# Designing a minibinder for 6-carboxy-5,6,7,8-tetrahydropterin synthase

The target is bacterial 6-carboxy-5,6,7,8-tetrahydropterin synthase.

Target sequence: MEIYKDFSFDSAHFLPHVPEGHKCKNMHGHTYRLRVFVKGERHPHLGWIMDFKELKDIINPLIDQLDHKLINDIKGLENPTAENITVWIWDNIKPLLSNLSKIELYETPTTGVIYNGE

Starting binder: DEKRFKSLVKLMRKMFERNGPDPDVVAFVYKIFKKHHPDKIPKNLKFDEDNNGEKLYKLFQKLIKKYQ

Backbone model:
């Protein structure tokens, strides 16, 4: 059984390695949406997999590093494609959340990255 | 909060230094102000009613100068 929680952040980025004249080479902004999935079994007494507040408290510090920021200024995100941002988010969450099963990062309402650590 | 607002001022300064008064950048910044800092924008100043964000850009430049 999986549970999830959604998060949002507003950030700017540019893609330094795209071909000359590509619009993504220009600095631009997105409202990103992040869905974080946790897999497990229901607690026999409490009935949940984990407290959604605990999940929120684990993830919010990472959201604060991204929100209102130029993503290119973050170490390891100098080339901040949606894919690279997704892997960076995973690598920062997974040590704090051993039952993390999947994340989804949406750069627009219709475009996103699905990543499960593989 | 004041820390988040200062981050937005720093971000929009970088965006405008690189892109100038690009209406898409002004619209993006306006969206963030409307969501998180609505008290910093006059109630009658809306992007859809502002000739490609001309008045909003001037406001944002004043905020950058004030809080830089």

All structures and binding outcomes here are computed predictions, not measurements.

1. Problem: What does R4K/K6L, in the binder's first helix, do to the starting design? Solution: Predicted binding is improved, and this becomes the baseline, the design that new substitutions build on. R4 forms a salt bridge with target D67, while K4 reaches both D64 and D67. Position 6 has no steady contact either way. Binder S7 and H36 also gain hydrogen bonds to target H68 and D10, respectively. Neither substitution can be credited alone.

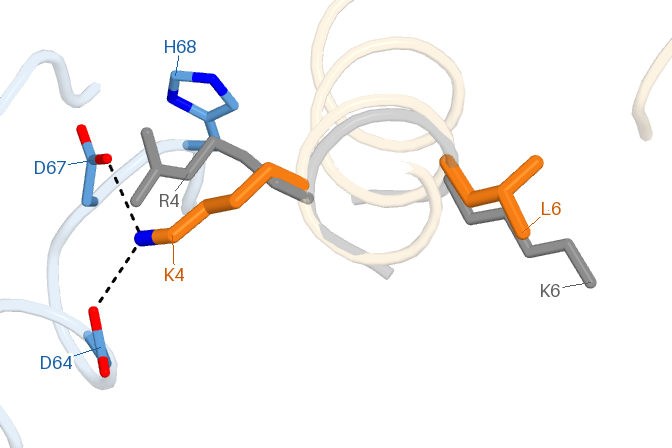
R4K/K6L with target D64, D67 and H68, showing old side chains in gray, new ones in orange and target residues in blue. In every panel, a dashed line is a polar contact in that particular model; the text follows the consensus of the predictions, so the two can differ.

2. Problem: How does L8D/K35S, with a substitution in each of the first two helices, fare? Solution: The modelled interface deteriorates sharply, and the binder cannot be placed reliably. In the baseline, L8 rests against target H68 and K35 pairs with target D10. Burying a charge, losing that salt bridge, or both could be responsible.

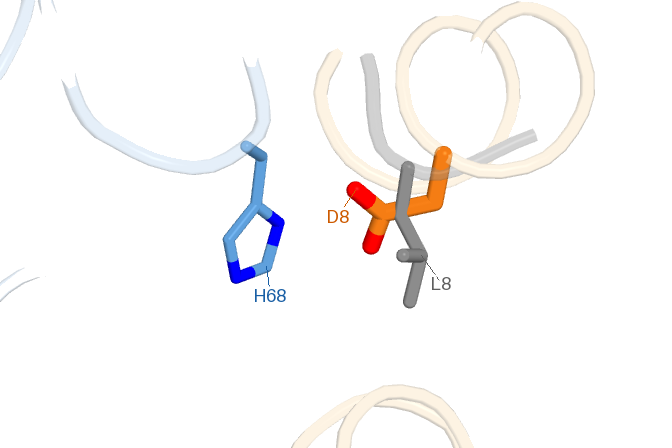
L8D beside target H68.

3. Problem: Does D1S, at the binder's N-terminus, matter? Solution: Predicted binding is essentially unchanged, so the baseline stays. Neither residue touches the target steadily. Binder K35 loses its salt bridge to target D10, which hints that this pairing is dispensable.

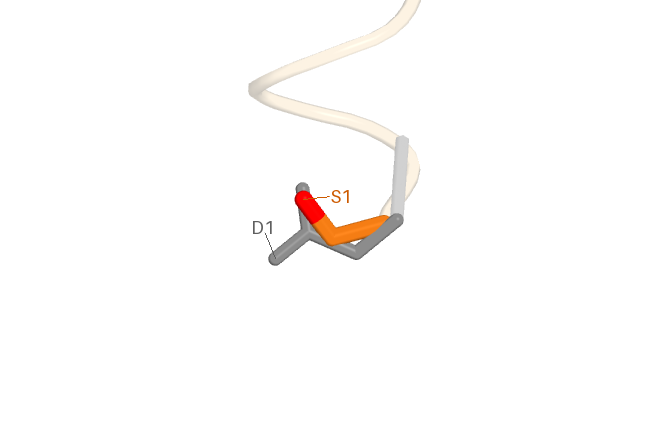
D1S, with no target residue close enough to draw.

4. Problem: What happens with F28L/I32V in helix 2? Solution: The pair is predicted to be very harmful, leaving no dependable binding mode. Baseline F28 lies across target D10, S11, G29 and H30, while I32 touches target D10 and H68. Both side chains shrink, and this step cannot separate their effects.

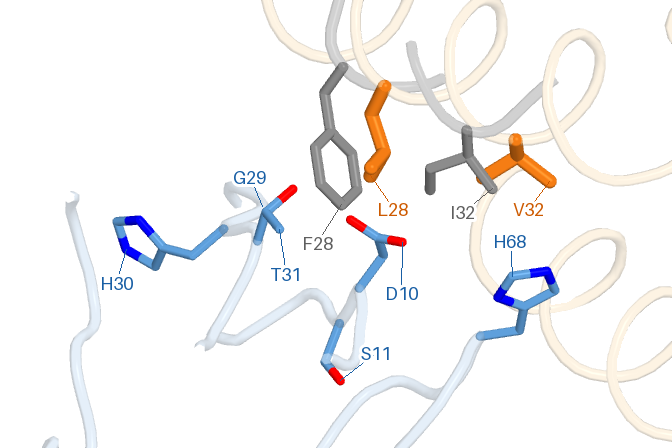
F28L/I32V laid onto the baseline pose, near target D10, S11, G29, H30 and H68.

5. Problem: What about aromatic rings in both helices, through R18W/I32Y? Solution: Predicted binding is greatly reduced, and the binder's placement becomes uncertain. Baseline R18 contacts target F14 and M27 and hydrogen-bonds to the backbone of target K25. Either ring may be too bulky, tryptophan here or tyrosine beside target D10 and H68.

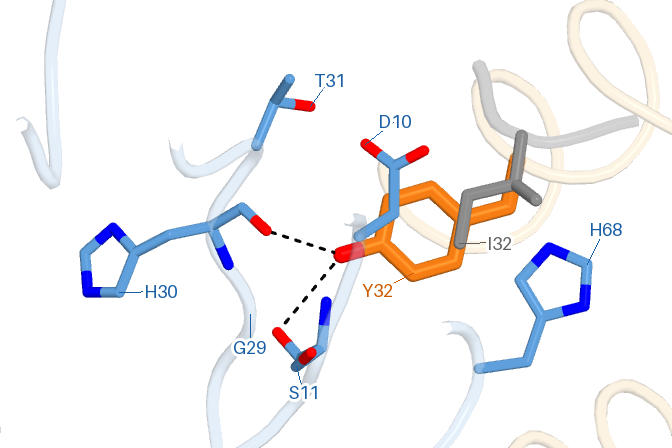
I32Y near target D10, H30 and H68.

6. Problem: How does helix 2 respond to F28Q/K31R? Solution: This variant is predicted to bind far more weakly, with no well-defined complex. It replaces the ring at binder position 28 with a polar amide, and also changes the lysine that hydrogen-bonds to target T31. Either could contribute.

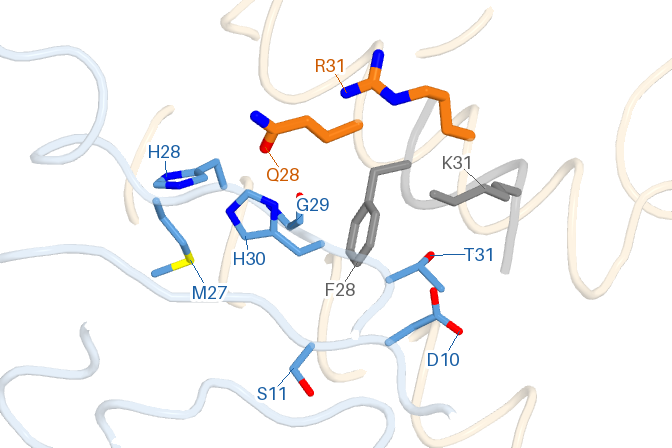
F28Q/K31R near target D10, S11, G29, H30 and T31.

7. Problem: What comes of K35R/I41L, in helix 2 and a loop? Solution: The pair is predicted to be harmless, but brings no gain and is not kept. Arginine preserves the positive charge and the salt bridge to target D10, while binder position 41 has no lasting contact before or after.

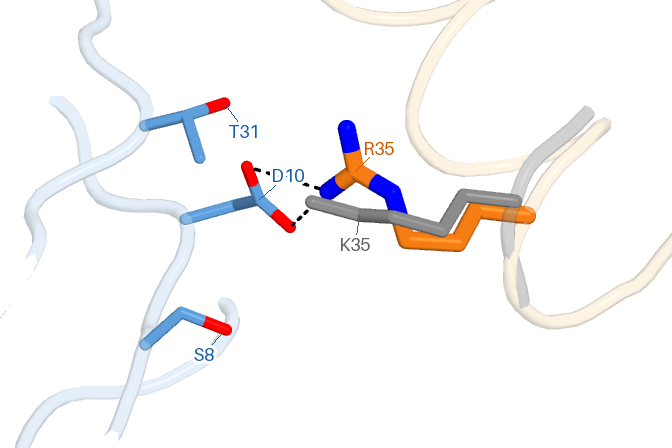
K35R with target S8, D10 and T31.

8. Problem: What does M15Y/I32H do across the two helices? Solution: It is expected to reduce affinity severely, and no reliable arrangement emerges. Binder M15 nestles against target A12, M27 and H28, where a rigid tyrosine may fit poorly. The more polar histidine at binder position 32 is another possible cause.

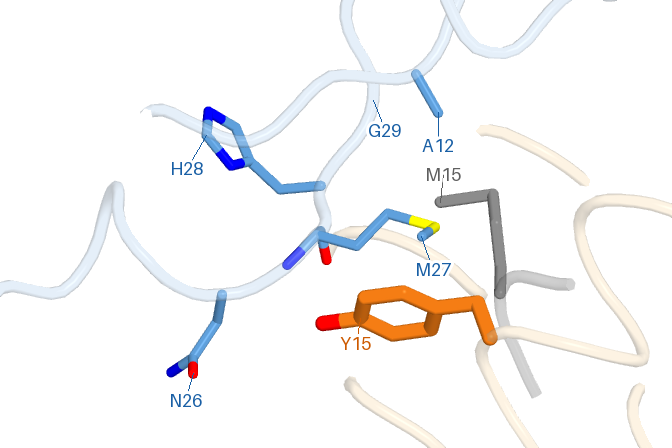
M15Y laid onto the baseline pose, near target A12, M27 and H28.

9. Problem: What is the effect of R18A in helix 1? Solution: The design is predicted to bind more tightly, and R18A joins R4K/K6L in the baseline. Alanine keeps the contact with target M27 but gives up target F14 and the hydrogen bond to target K25. These losses do not explain the gain. Perhaps alanine's preference for helices helps, or holding a flexible arginine in place costs more than it returns.

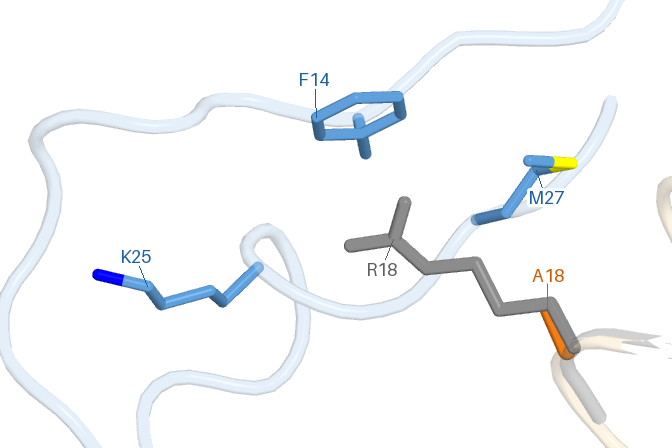
R18A with target F14, K25 and M27.

10. Problem: How does P21N/H36D, in a loop and helix 2, compare? Solution: Predicted binding is about the same, and the pair is set aside. Binder position 21 still has no steady contact. H36 only grazes target D10 and H68, whereas D36 hydrogen-bonds to H68 but sits near the target's negative D10 and D67. Attraction and repulsion may cancel.

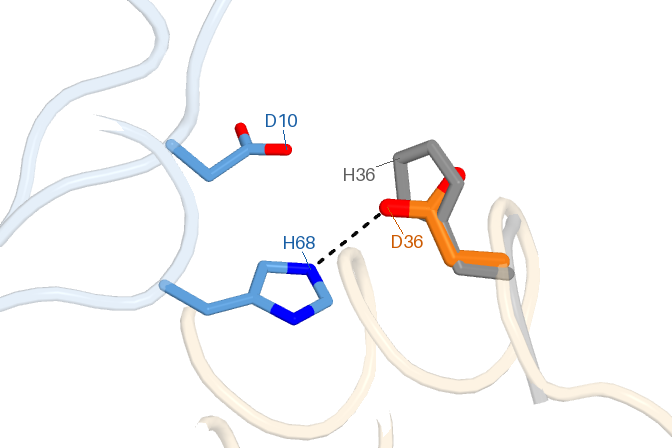
H36D with target D10 and H68.

11. Problem: What does F28L do alone? Solution: The modelled interface deteriorates badly, to the point that the binder's position is uncertain. Leucine is hydrophobic too, so the target patch of D10, S11, G29 and H30 seems to need the breadth of a flat ring. This substitution could account for step 4 by itself.

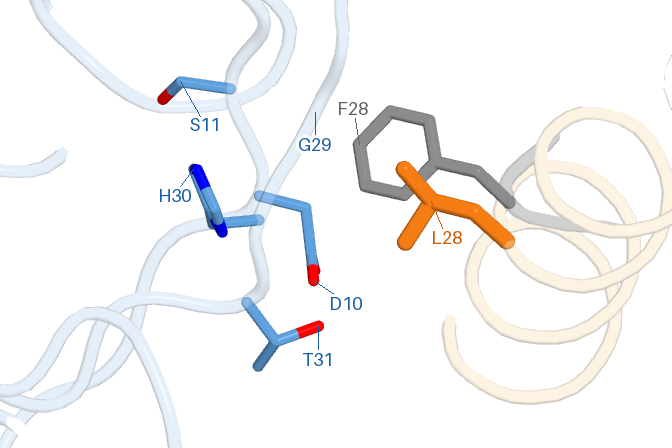
F28L against target D10, S11, G29 and H30.

12. Problem: What does I32V do alone? Solution: It is predicted to be harmless, though it is not carried forward. The shorter valine keeps target D10 and loses target H68, while binder L11 gains a contact with target A12. This further points to F28L as the cause in step 4.

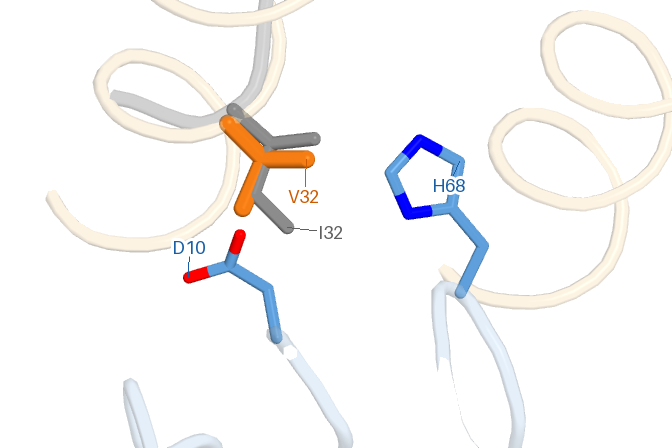
I32V with target D10 and H68.

13. Problem: How does F28Q fare without K31R? Solution: Predicted binding is drastically reduced, with no trustworthy model of the complex. A flexible, polar glutamine probably cannot replace the ring's cover over target G29 and its neighbours. K31R is therefore not needed to explain step 6.

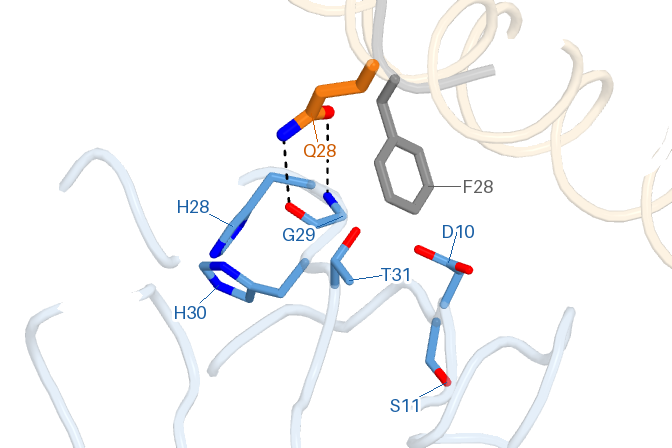
F28Q against target D10, S11, G29 and H30.

14. Problem: What follows from K4R/N19T, at opposite ends of helix 1? Solution: Expected affinity hardly moves, and the baseline stands. R4 keeps the salt bridge to target D67 but not D64. T19 leans on target M27 in place of the hydrogen bond from N19 to its backbone. Neither lost interaction looks essential, which cautions against attributing step 1 to the D64 bridge.

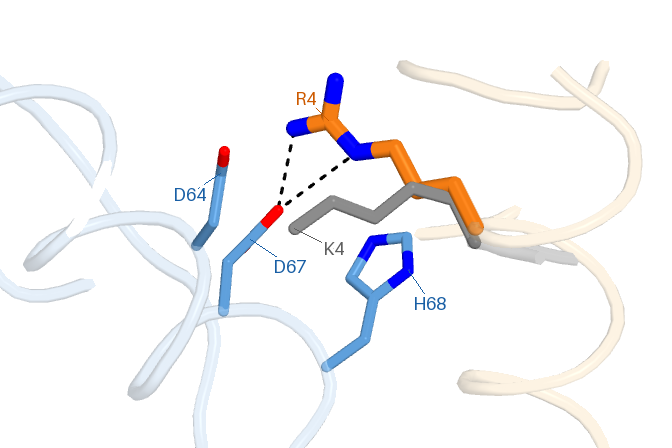
K4R with target D64, D67 and H68.

15. Problem: Where does K14Y/F28N, spanning both helices, lead? Solution: The variant is predicted to bind much more weakly and finds no convincing placement. Baseline K14 touches target L70 and forms a salt bridge with target D73, which tyrosine cannot reproduce. Given steps 11 and 13, however, losing binder F28 may be enough.

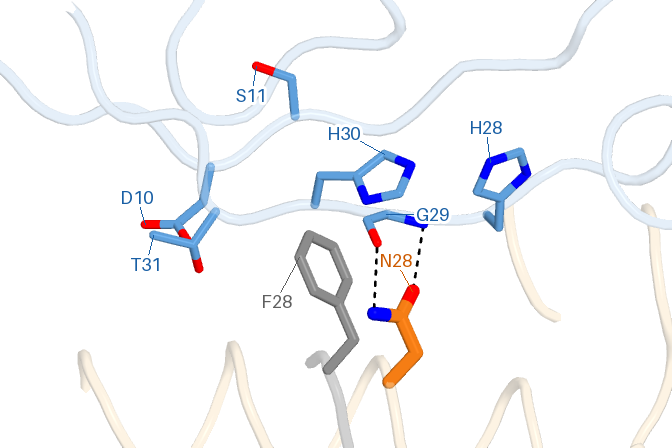
F28N against target D10, S11, G29 and H30.

16. Problem: What does I32K, a new positive charge in helix 2, do? Solution: It is expected to reduce affinity greatly, despite a new salt bridge to target D10. Binder positions 4 and 32 stop packing against target H68, binder S7 loses its hydrogen bond there, and F28 loses target S11. The charge pair apparently cannot repay the disturbed packing.

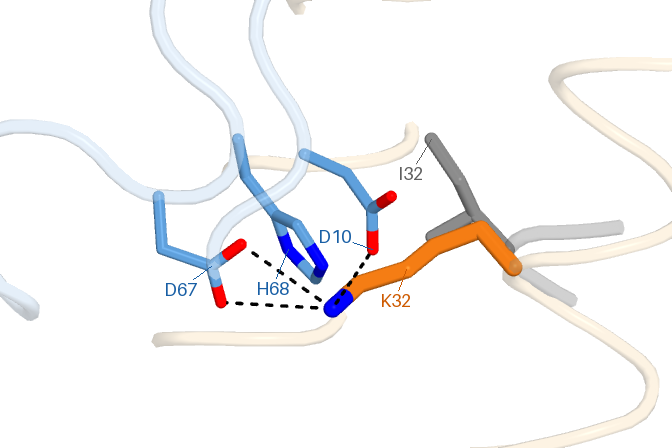
I32K with target D10, D67 and H68.

17. Problem: How does the binder take M15D/H36N, in helices 1 and 2? Solution: Predicted binding is strongly reduced, and the bound arrangement is unresolved. Aspartate brings a charge to where M15 fits against target A12, M27 and H28. That seems the likelier cause, since binder H36 makes little contact and tolerates replacement in step 10, but neither substitution is tested alone.

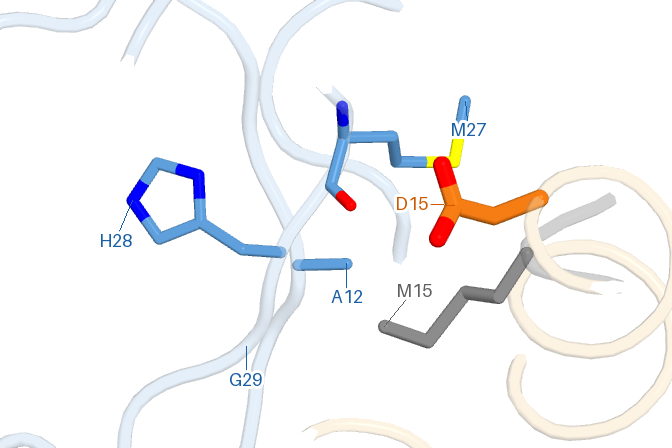
M15D laid onto the baseline pose, near target A12, M27 and H28.

The best design overall carries R4K/K6L/R18A, with a confidently modelled interface and better predicted binding than the start.

Final binder: DEKKFLSLVKLMRKMFEANGPDPDVVAFVYKIFKKHHPDKIPKNLKFDEDNNGEKLYKLFQKLIKKYQ

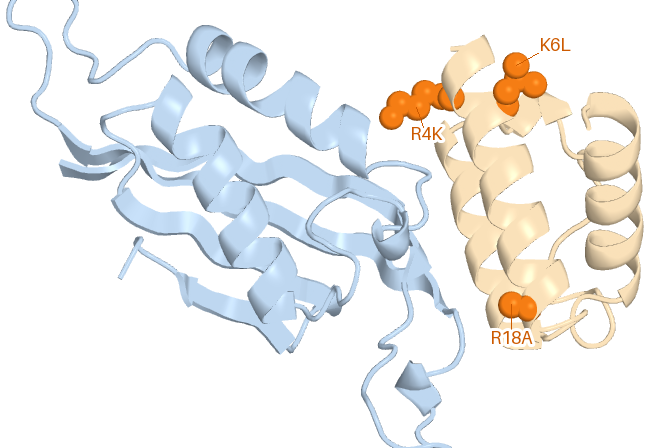
The final complex, with the target in pale blue, the binder in pale orange and the side chains of R4K/K6L/R18A as orange spheres.

What does this target want? The predictions favor two helices that cover target H68 and the neighbouring strands. The clearest preference is phenylalanine at binder position 28, supported by a branched, nonpolar isoleucine or valine at 32. On helix 1, L8 and L11 meet target H68 and M15 meets target A12, M27 and H28, although none is tested alone. Alanine is favored over arginine at 18.

Around this core, binder K4, K14 and K35 complement the target's aspartates, and arginine appears acceptable at 4 and 35. Binder S7, N19 and K31 add hydrogen bonds, while positions 1, 21, 36 and 41 tolerate the substitutions tried.

The predictions argue against removing the ring at 28 or placing lysine at 32, even to gain a salt bridge. Less certainly, because the evidence comes from paired substitutions, they also disfavor aspartate at 8 or 15 and bulky rings at 15 or 32.